The target was a HEAT repeat protein from Nocardiopsaceae: MRYEEPERFEREDLARAQMSGDAGEVCSVLIGLVFHDGDWKWLQDTCLGLMDHDAGEVRTCAVTGMGHIARMYGNIEKDVVTHALERMRMDSKTAGAAENALEDIHIFSS

The starting binder was a nanobody, numbered here sequentially along its chain: QVQLVESGGGLVQPGGRLRLSCAASGFTSPIELMQWYRQSPGTERELVAAILIENGQTDYGDSVKGRFTISRDNAKTTVYLEMNSLKPEDTATYYCSAWVNPRYYWGRGTQVTVSS

Predicted starting complex, target first:
């Protein structure tokens, strides 16, 4: 049975998407990579890096992506990720997403 | 030790020009993207210009199109911002950034002041 899946992206598409400053494009590529790349460690590190992005929408997307990684793989560096997500709770733009992602970490990666 | 060092800022009259440089050193992985941002007093930081280091593709913020040009040296370790037809609203601290997946790196900034 075939699922409807996000478009597959290559890792190089992420740098290209960041070029224009279009947060929607960056988020589409990031989420596509989360579902299709398969390397949870690289994906985790990429989301951690994008939590420092200048645009609040991109930071929120990175936080959401982290929750997806926990749901999909169950492997994450729990202490590092939890510490980063607690920091993101202090940012009003990302606080709600960070709480959701922390709950995913608690449920799916223990 | 990785670092980004901006230079070339200063005080200039309206209509003048400046060239900013950002020298990258200490990186062990290829830099994929370099950008210039600026922040004026009382405003949010804005993207000014971007360049994909490998192929030289560029993009610009709407407020600077046609006046500013981003470029890189042949060694791909320094990027430049040529700023022409400078206006008082271009007054800001200009920051260089580099995306070296999975991390952003930031310089400390250089001040550009456009005033008569």
């Amino acid at each position: 049975m075939r699922y409807e899946e996000p478009e597959r992206f290559e890792r190089e598409d992420l740098a290209r998407a960041q070029m224009s400053g279009d947060a929607g494009e960056v988020c589409s590529v990031l989420i596509g990579l989360v579902f299709h790349d398969g390397d949870w460690k690289w994906l985790q590190d990429t989301c951690l890096g994008l939590m420092d992005h200048d645009a609040g929408e991109v930071r929120t997307c990175a936080v959401t992506g982290m929750g997806h990684i926990a749901r999909m793989y169950g492997n994450i560096e729990k202490d590092v990720v939890t510490h980063a997500l607690e920091r993101m709770r202090m940012d009003s733009k990302t606080a709600g997403a960070a709480e959701n992602a922390l709950e995913d970490i608690h449920i799916f990666s223990s | 030790q990785v670092q980004l060092v901006e230079s070339g800022g200063g005080l200039v009259q309206p209509g003048g020009r400046l060239r900013l440089s950002c020298a990258a050193s200490g990186f062990t992985s290829p830099i994929e993207l370099m950008q210039w941002y600026r922040q004026s007093p009382g405003t949010e930081r804005e993207l000014v210009a971007a360049i994909l280091i490998e192929n030289g593709q560029t993009d610009y913020g709407d407020s600077v199109k046609g006046r500013f040009t981003i470029s890189r040296d042949n060694a791909k370790t320094t990027v430049y911002l040529e700023m022409n037809s400078l206006k008082p609203e271009d007054t800001a601290t200009y920051y260089c950034s580099a995306w070296v997946n999975p991390r952003y790196y930031w310089g400390r900034g250089t001040q550009v002041t456009v005033s008569s």

The site comprised two helical stretches of the target, one bearing E12, A15, R16, Q18, M19 and S20, the other W42, D45, T46, G49 and L50, along with loop residues G21, H53 and D54. All structures and outcomes here came from computer prediction, and none from experiment. Each design was compared with its parent, the best binder up to that point.

The first design combined Q57N in the binder's CDR2 with Y104F in CDR3. Q57 had rested against target M19, while Y104 had packed against and hydrogen-bonded to target Q18 and H53. Compared with the parent, this binder showed a loss of predicted affinity. N57 only grazed M19, F104 kept the packing without the hydrogen bonds, and framework Y37 lost touch with target D54. The missing hydroxyl was a plausible cause.

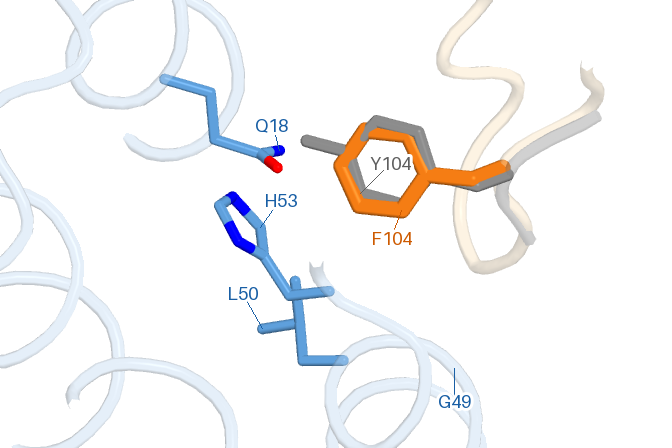
Y104F beside target Q18, G49, L50 and H53, with the old side chain gray, the new one orange and target residues blue. The close-ups each come from a single predicted structure, whose polar contacts are dashed; the description keeps to bonds found in a majority of the models.

The swap Q35A shortened a CDR1 glutamine that had hydrogen-bonded to the backbone of target Q18. Predicted affinity was greatly diminished, and no reliable pose emerged. Alanine cannot make that side-chain bond, which probably helped anchor the binder.

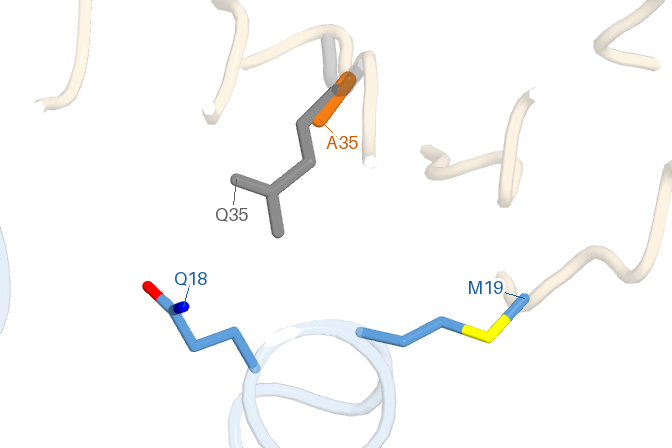
Q35A, laid onto the parent's pose, with target Q18 and M19.

Next, Q57N was paired with P102T in CDR3. Q57 had contacted target M19, and P102 had lain against D45 and T46. For this variant, the computed strength of binding grew, and it became the parent. T102 kept both contacts and added target W42, while N57 hardly reached M19. Binder E32 and W99 lost contact with A15, and N101 lost its hydrogen bond to W42. Threonine may have fitted this helix better, although neither swap was tested alone.

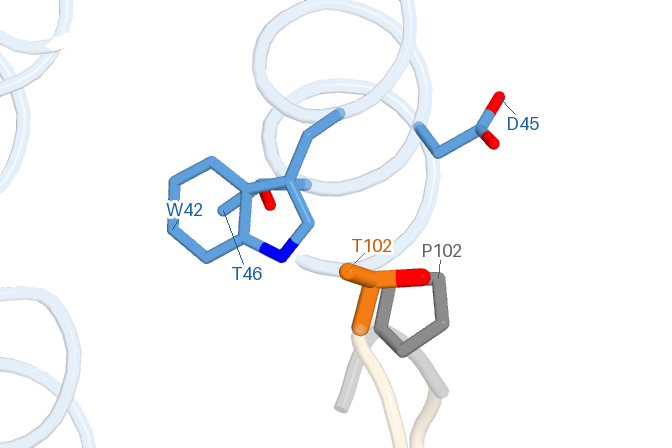
P102T with target W42, D45 and T46.

T102F and Y104D altered two CDR3 residues, the threonine lying against target W42, D45 and T46 and the tyrosine bonded to Q18 and H53. The swaps sharply reduced predicted affinity. The binder could not be placed with confidence. Phenylalanine may have crowded the helix, or aspartate may have been too short to replace the tyrosine.

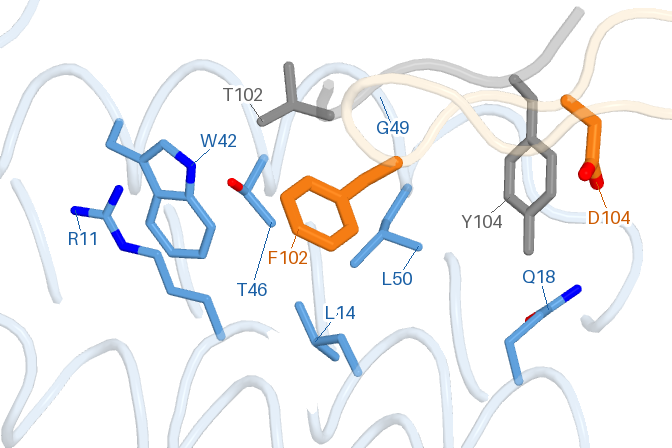
T102F and Y104D among target residues including Q18, W42, T46 and L50.

Another design joined N57Y to W99T. N57 had only brushed target M19, whereas W99 in CDR3 had packed against Q18 and L50. In predicted binding, the advantage went to the parent by a wide margin. No dependable pose was found. Loss of the broad indole surface was a likely cause, though the tyrosine could have contributed.

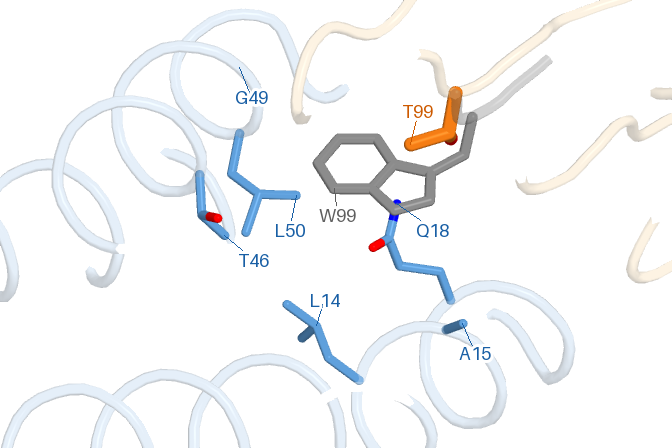
W99T near target A15, Q18, T46, G49 and L50.

Y104F was then made alone, removing the hydroxyl from the ring that contacted target Q18 and H53. Relative to the parent, the binder lost predicted affinity. F104 still packed against both residues but hydrogen-bonded to neither, suggesting that the hydroxyl contributed something the ring could not supply.

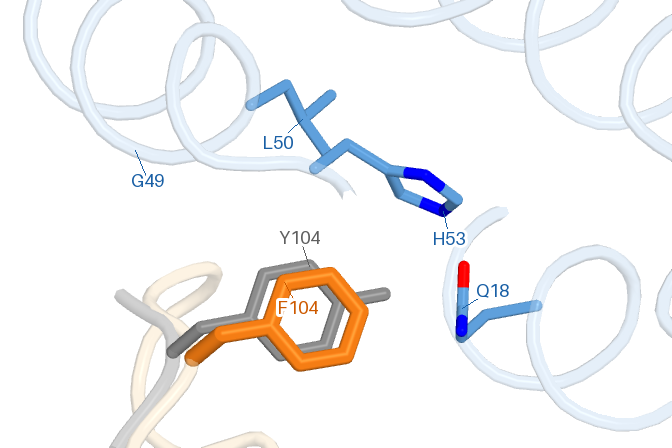
Y104F with target Q18, G49, L50 and H53.

N57H was combined with Y104F, changing both the marginal contact with target M19 and the tyrosine bonded to Q18 and H53. Computed affinity fell far below the parent's, and the pose became uncertain. Since Y104F alone had cost less, histidine apparently added to the damage, perhaps through its bulk or by sitting poorly near target R16.

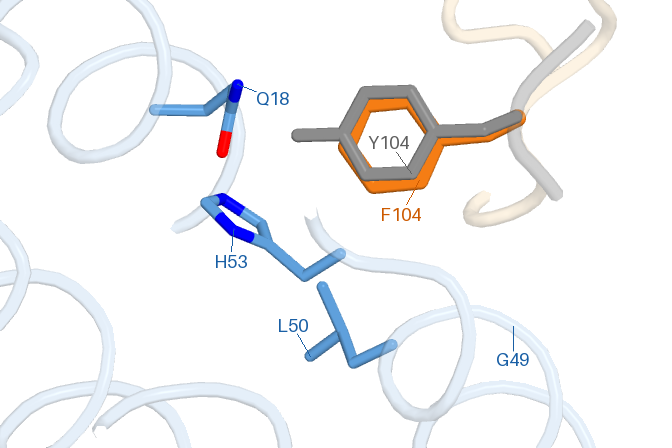
Y104F in the design containing N57H, near target Q18, G49, L50 and H53.

The following design carried L33F in CDR1 and T58S in CDR2. L33 had packed against target Q18 and M19, and T58 had scarcely met M19. Predicted binding strengthened, and both swaps were carried forward. F33 reached A15 as well as Q18 and M19, while S58 made no stable target contact. Binder L52 lost contact with A15 and R16, and Y104 lost its hydrogen bond to H53. The larger ring plausibly covered the helix more fully, but its effect was not separated from that of T58S.

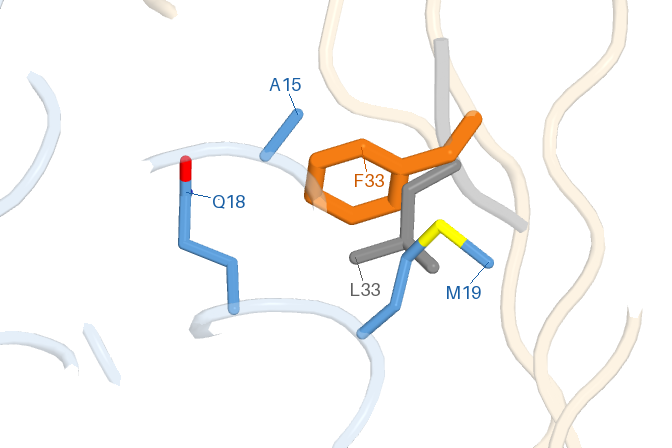
L33F against target A15, Q18 and M19.

Y104R replaced the tyrosine that now hydrogen-bonded to target Q18 and leaned on H53. This swap greatly reduced predicted affinity and left no convincing pose. Arginine can donate hydrogen bonds, but its flexible, charged chain was probably a poor substitute for a rigid ring with a precisely placed hydroxyl.

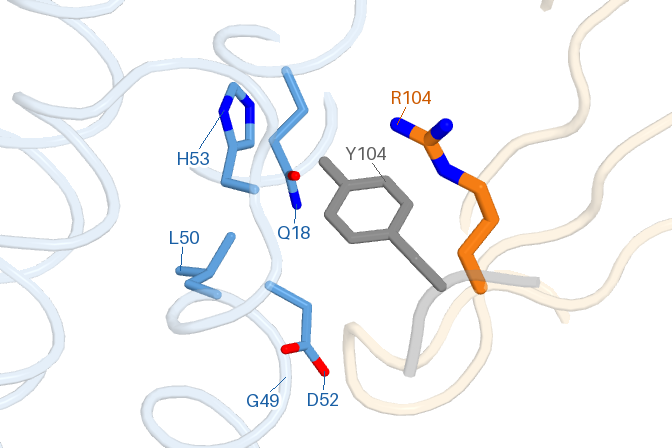
Y104R near target Q18, G49, L50, D52 and H53.

F33L and W99F made two side chains smaller. F33 had covered target A15, Q18 and M19, and W99 had covered Q18, G49 and L50. The modelled comparison strongly favored the parent. The variant had no well-defined pose. Because leucine had served at position 33 in earlier parents, suspicion fell mainly on the loss of tryptophan.

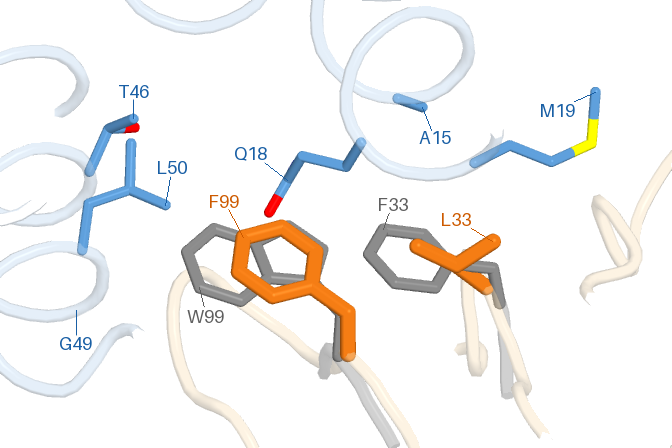
F33L and W99F with target A15, Q18, M19, T46, G49 and L50.

F33Y added a hydroxyl to the ring over target A15, Q18 and M19, while L52P changed a CDR2 residue that touched M19. Against the parent, this binder showed a large loss of predicted affinity. Y33 gained a hydrogen bond to Q18 but lost A15, P52 still touched M19, and binder W99 lost contact with Q18. The hydroxyl may have disturbed the packing, or proline may have strained CDR2. Either way, a new hydrogen bond did not guarantee a gain.

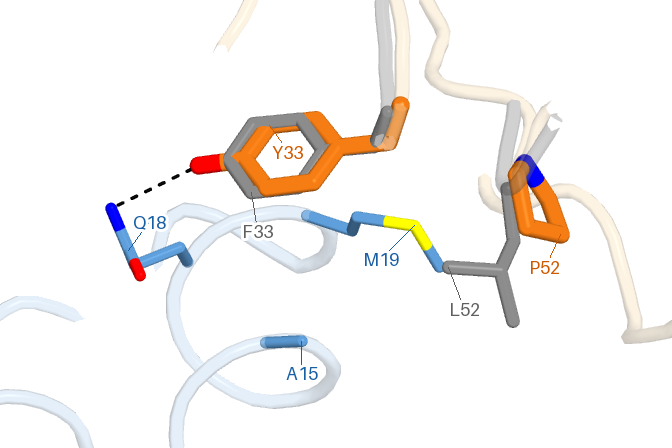
F33Y and L52P with target A15, Q18 and M19.

N57D placed a negative charge on a residue that had only skimmed target M19. Predicted affinity improved, and this design became the parent. D57 formed a salt bridge with target R16. Since asparagine and aspartate are nearly the same size, charge pairing was the likely explanation.

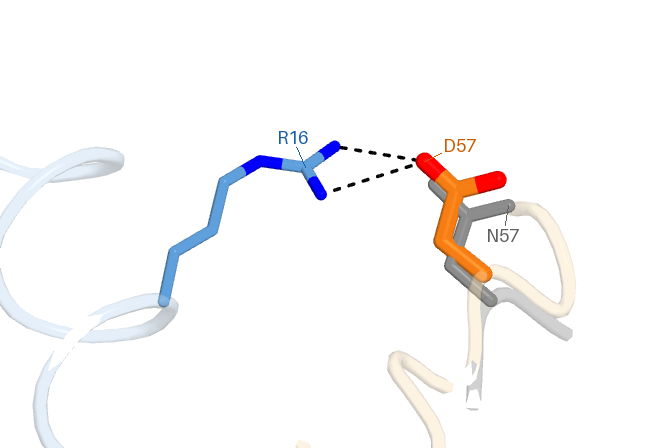
N57D with target R16.

D57I and W99N changed both the partner of target R16 and the tryptophan spanning Q18, G49 and L50. The computed strength of binding shrank greatly. I57 made only glancing contact with R16 and M19, as did N99 with Q18. The binder shifted, bringing its L52 onto E12 and A15 and letting its N55 hydrogen-bond to E12. Meanwhile, binder Q35 lost its bond to Q18, framework R45 its salt bridge to D54, and T102 its contact with D45. Removing two anchors together probably unseated the interface.

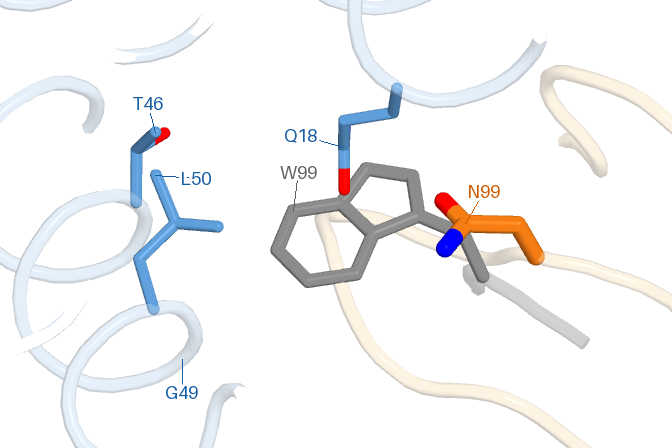
W99N with target Q18, T46, G49 and L50.

A50F enlarged a small CDR2 residue that sat against target M19. The swap severely reduced predicted affinity, and no trustworthy pose resulted. There was probably too little room for a phenyl ring beside the methionine.

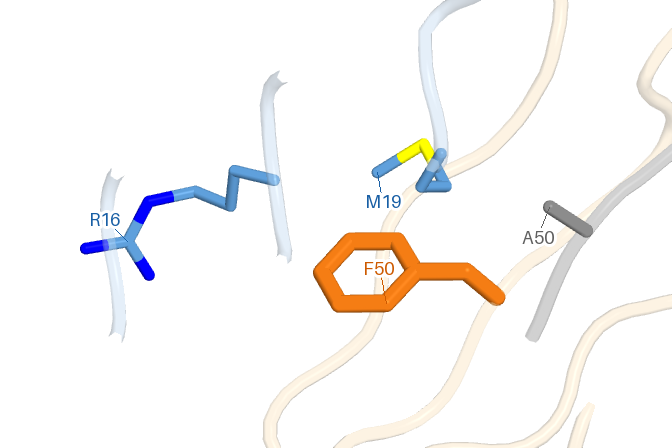
A50F near target R16 and M19.

W99M and T102Y altered the CDR3 contacts with target Q18, G49 and L50 and with W42, D45 and T46, respectively. Predicted binding favored the parent by far. The variant's placement was unreliable. Methionine lacks the flat face of tryptophan and tyrosine may have been too bulky, but the two effects could not be separated.

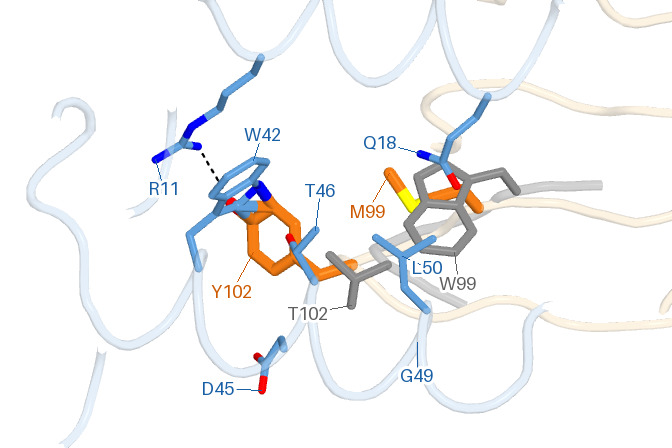
W99M and T102Y among target residues including Q18, W42, D45, T46 and L50.

F33L was also paired with T102G, trimming the ring over target A15, Q18 and M19 and removing the side chain against W42, D45 and T46. Compared with the parent, predicted affinity dropped steeply. L33 missed A15, and G102 only grazed D45, T46 and G49. Binder L52 picked up A15, while W99 traded G49 for T46. Thinner packing on both helices, and perhaps a more flexible CDR3, could explain the loss.

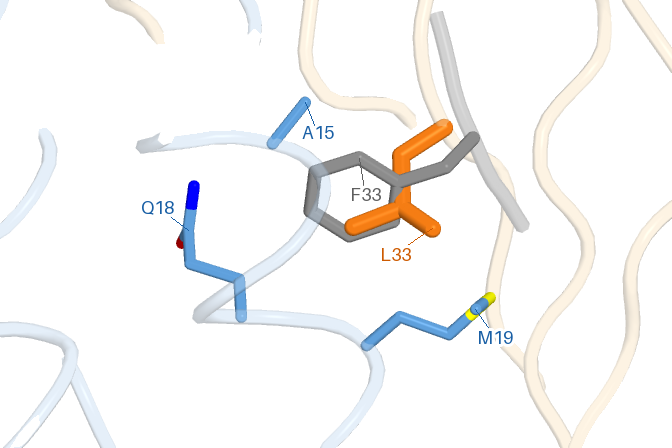
F33L with target A15, Q18 and M19.

The best design overall was the one produced by N57D: QVQLVESGGGLVQPGGRLRLSCAASGFTSPIEFMQWYRQSPGTERELVAAILIENGDSDYGDSVKGRFTISRDNAKTTVYLEMNSLKPEDTATYYCSAWVNTRYYWGRGTQVTVSS

It differed from the start by L33F, Q57D, T58S and P102T, and was predicted to bind far better, with a confidently modelled interface.

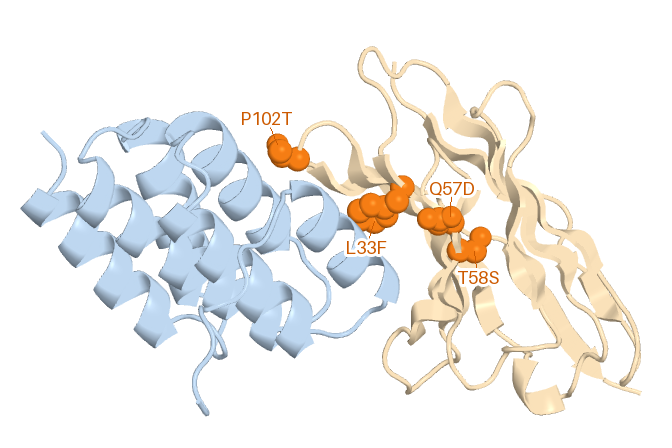
The whole final complex, with the target pale blue, the binder pale orange and side chains that differ from the start as orange spheres.

For this target, the predictions favored a binder that surrounded Q18 and M19. Binder Q35 bonded to the backbone of Q18, while Y104 supplied a hydroxyl for that residue and a ring for H53. Phenylalanine at 33 covered A15, Q18 and M19, with L52 and a small residue at 50 completing the packing around M19. Tryptophan at 99 spanned Q18, G49 and L50, and a compact threonine at 102 met W42, D45 and T46. At the edges, binder D57 paired with target R16, binder R45 paired with target D54, and binder D59 rested on S20.

The predictions argued most directly against shortening Q35, putting a bulky ring at 50, or replacing Y104. Designs with a smaller residue at 99, an aromatic residue or glycine at 102, tyrosine, histidine or isoleucine at 57, or Y33 with P52 also fared poorly, although those swaps were only ever made in pairs.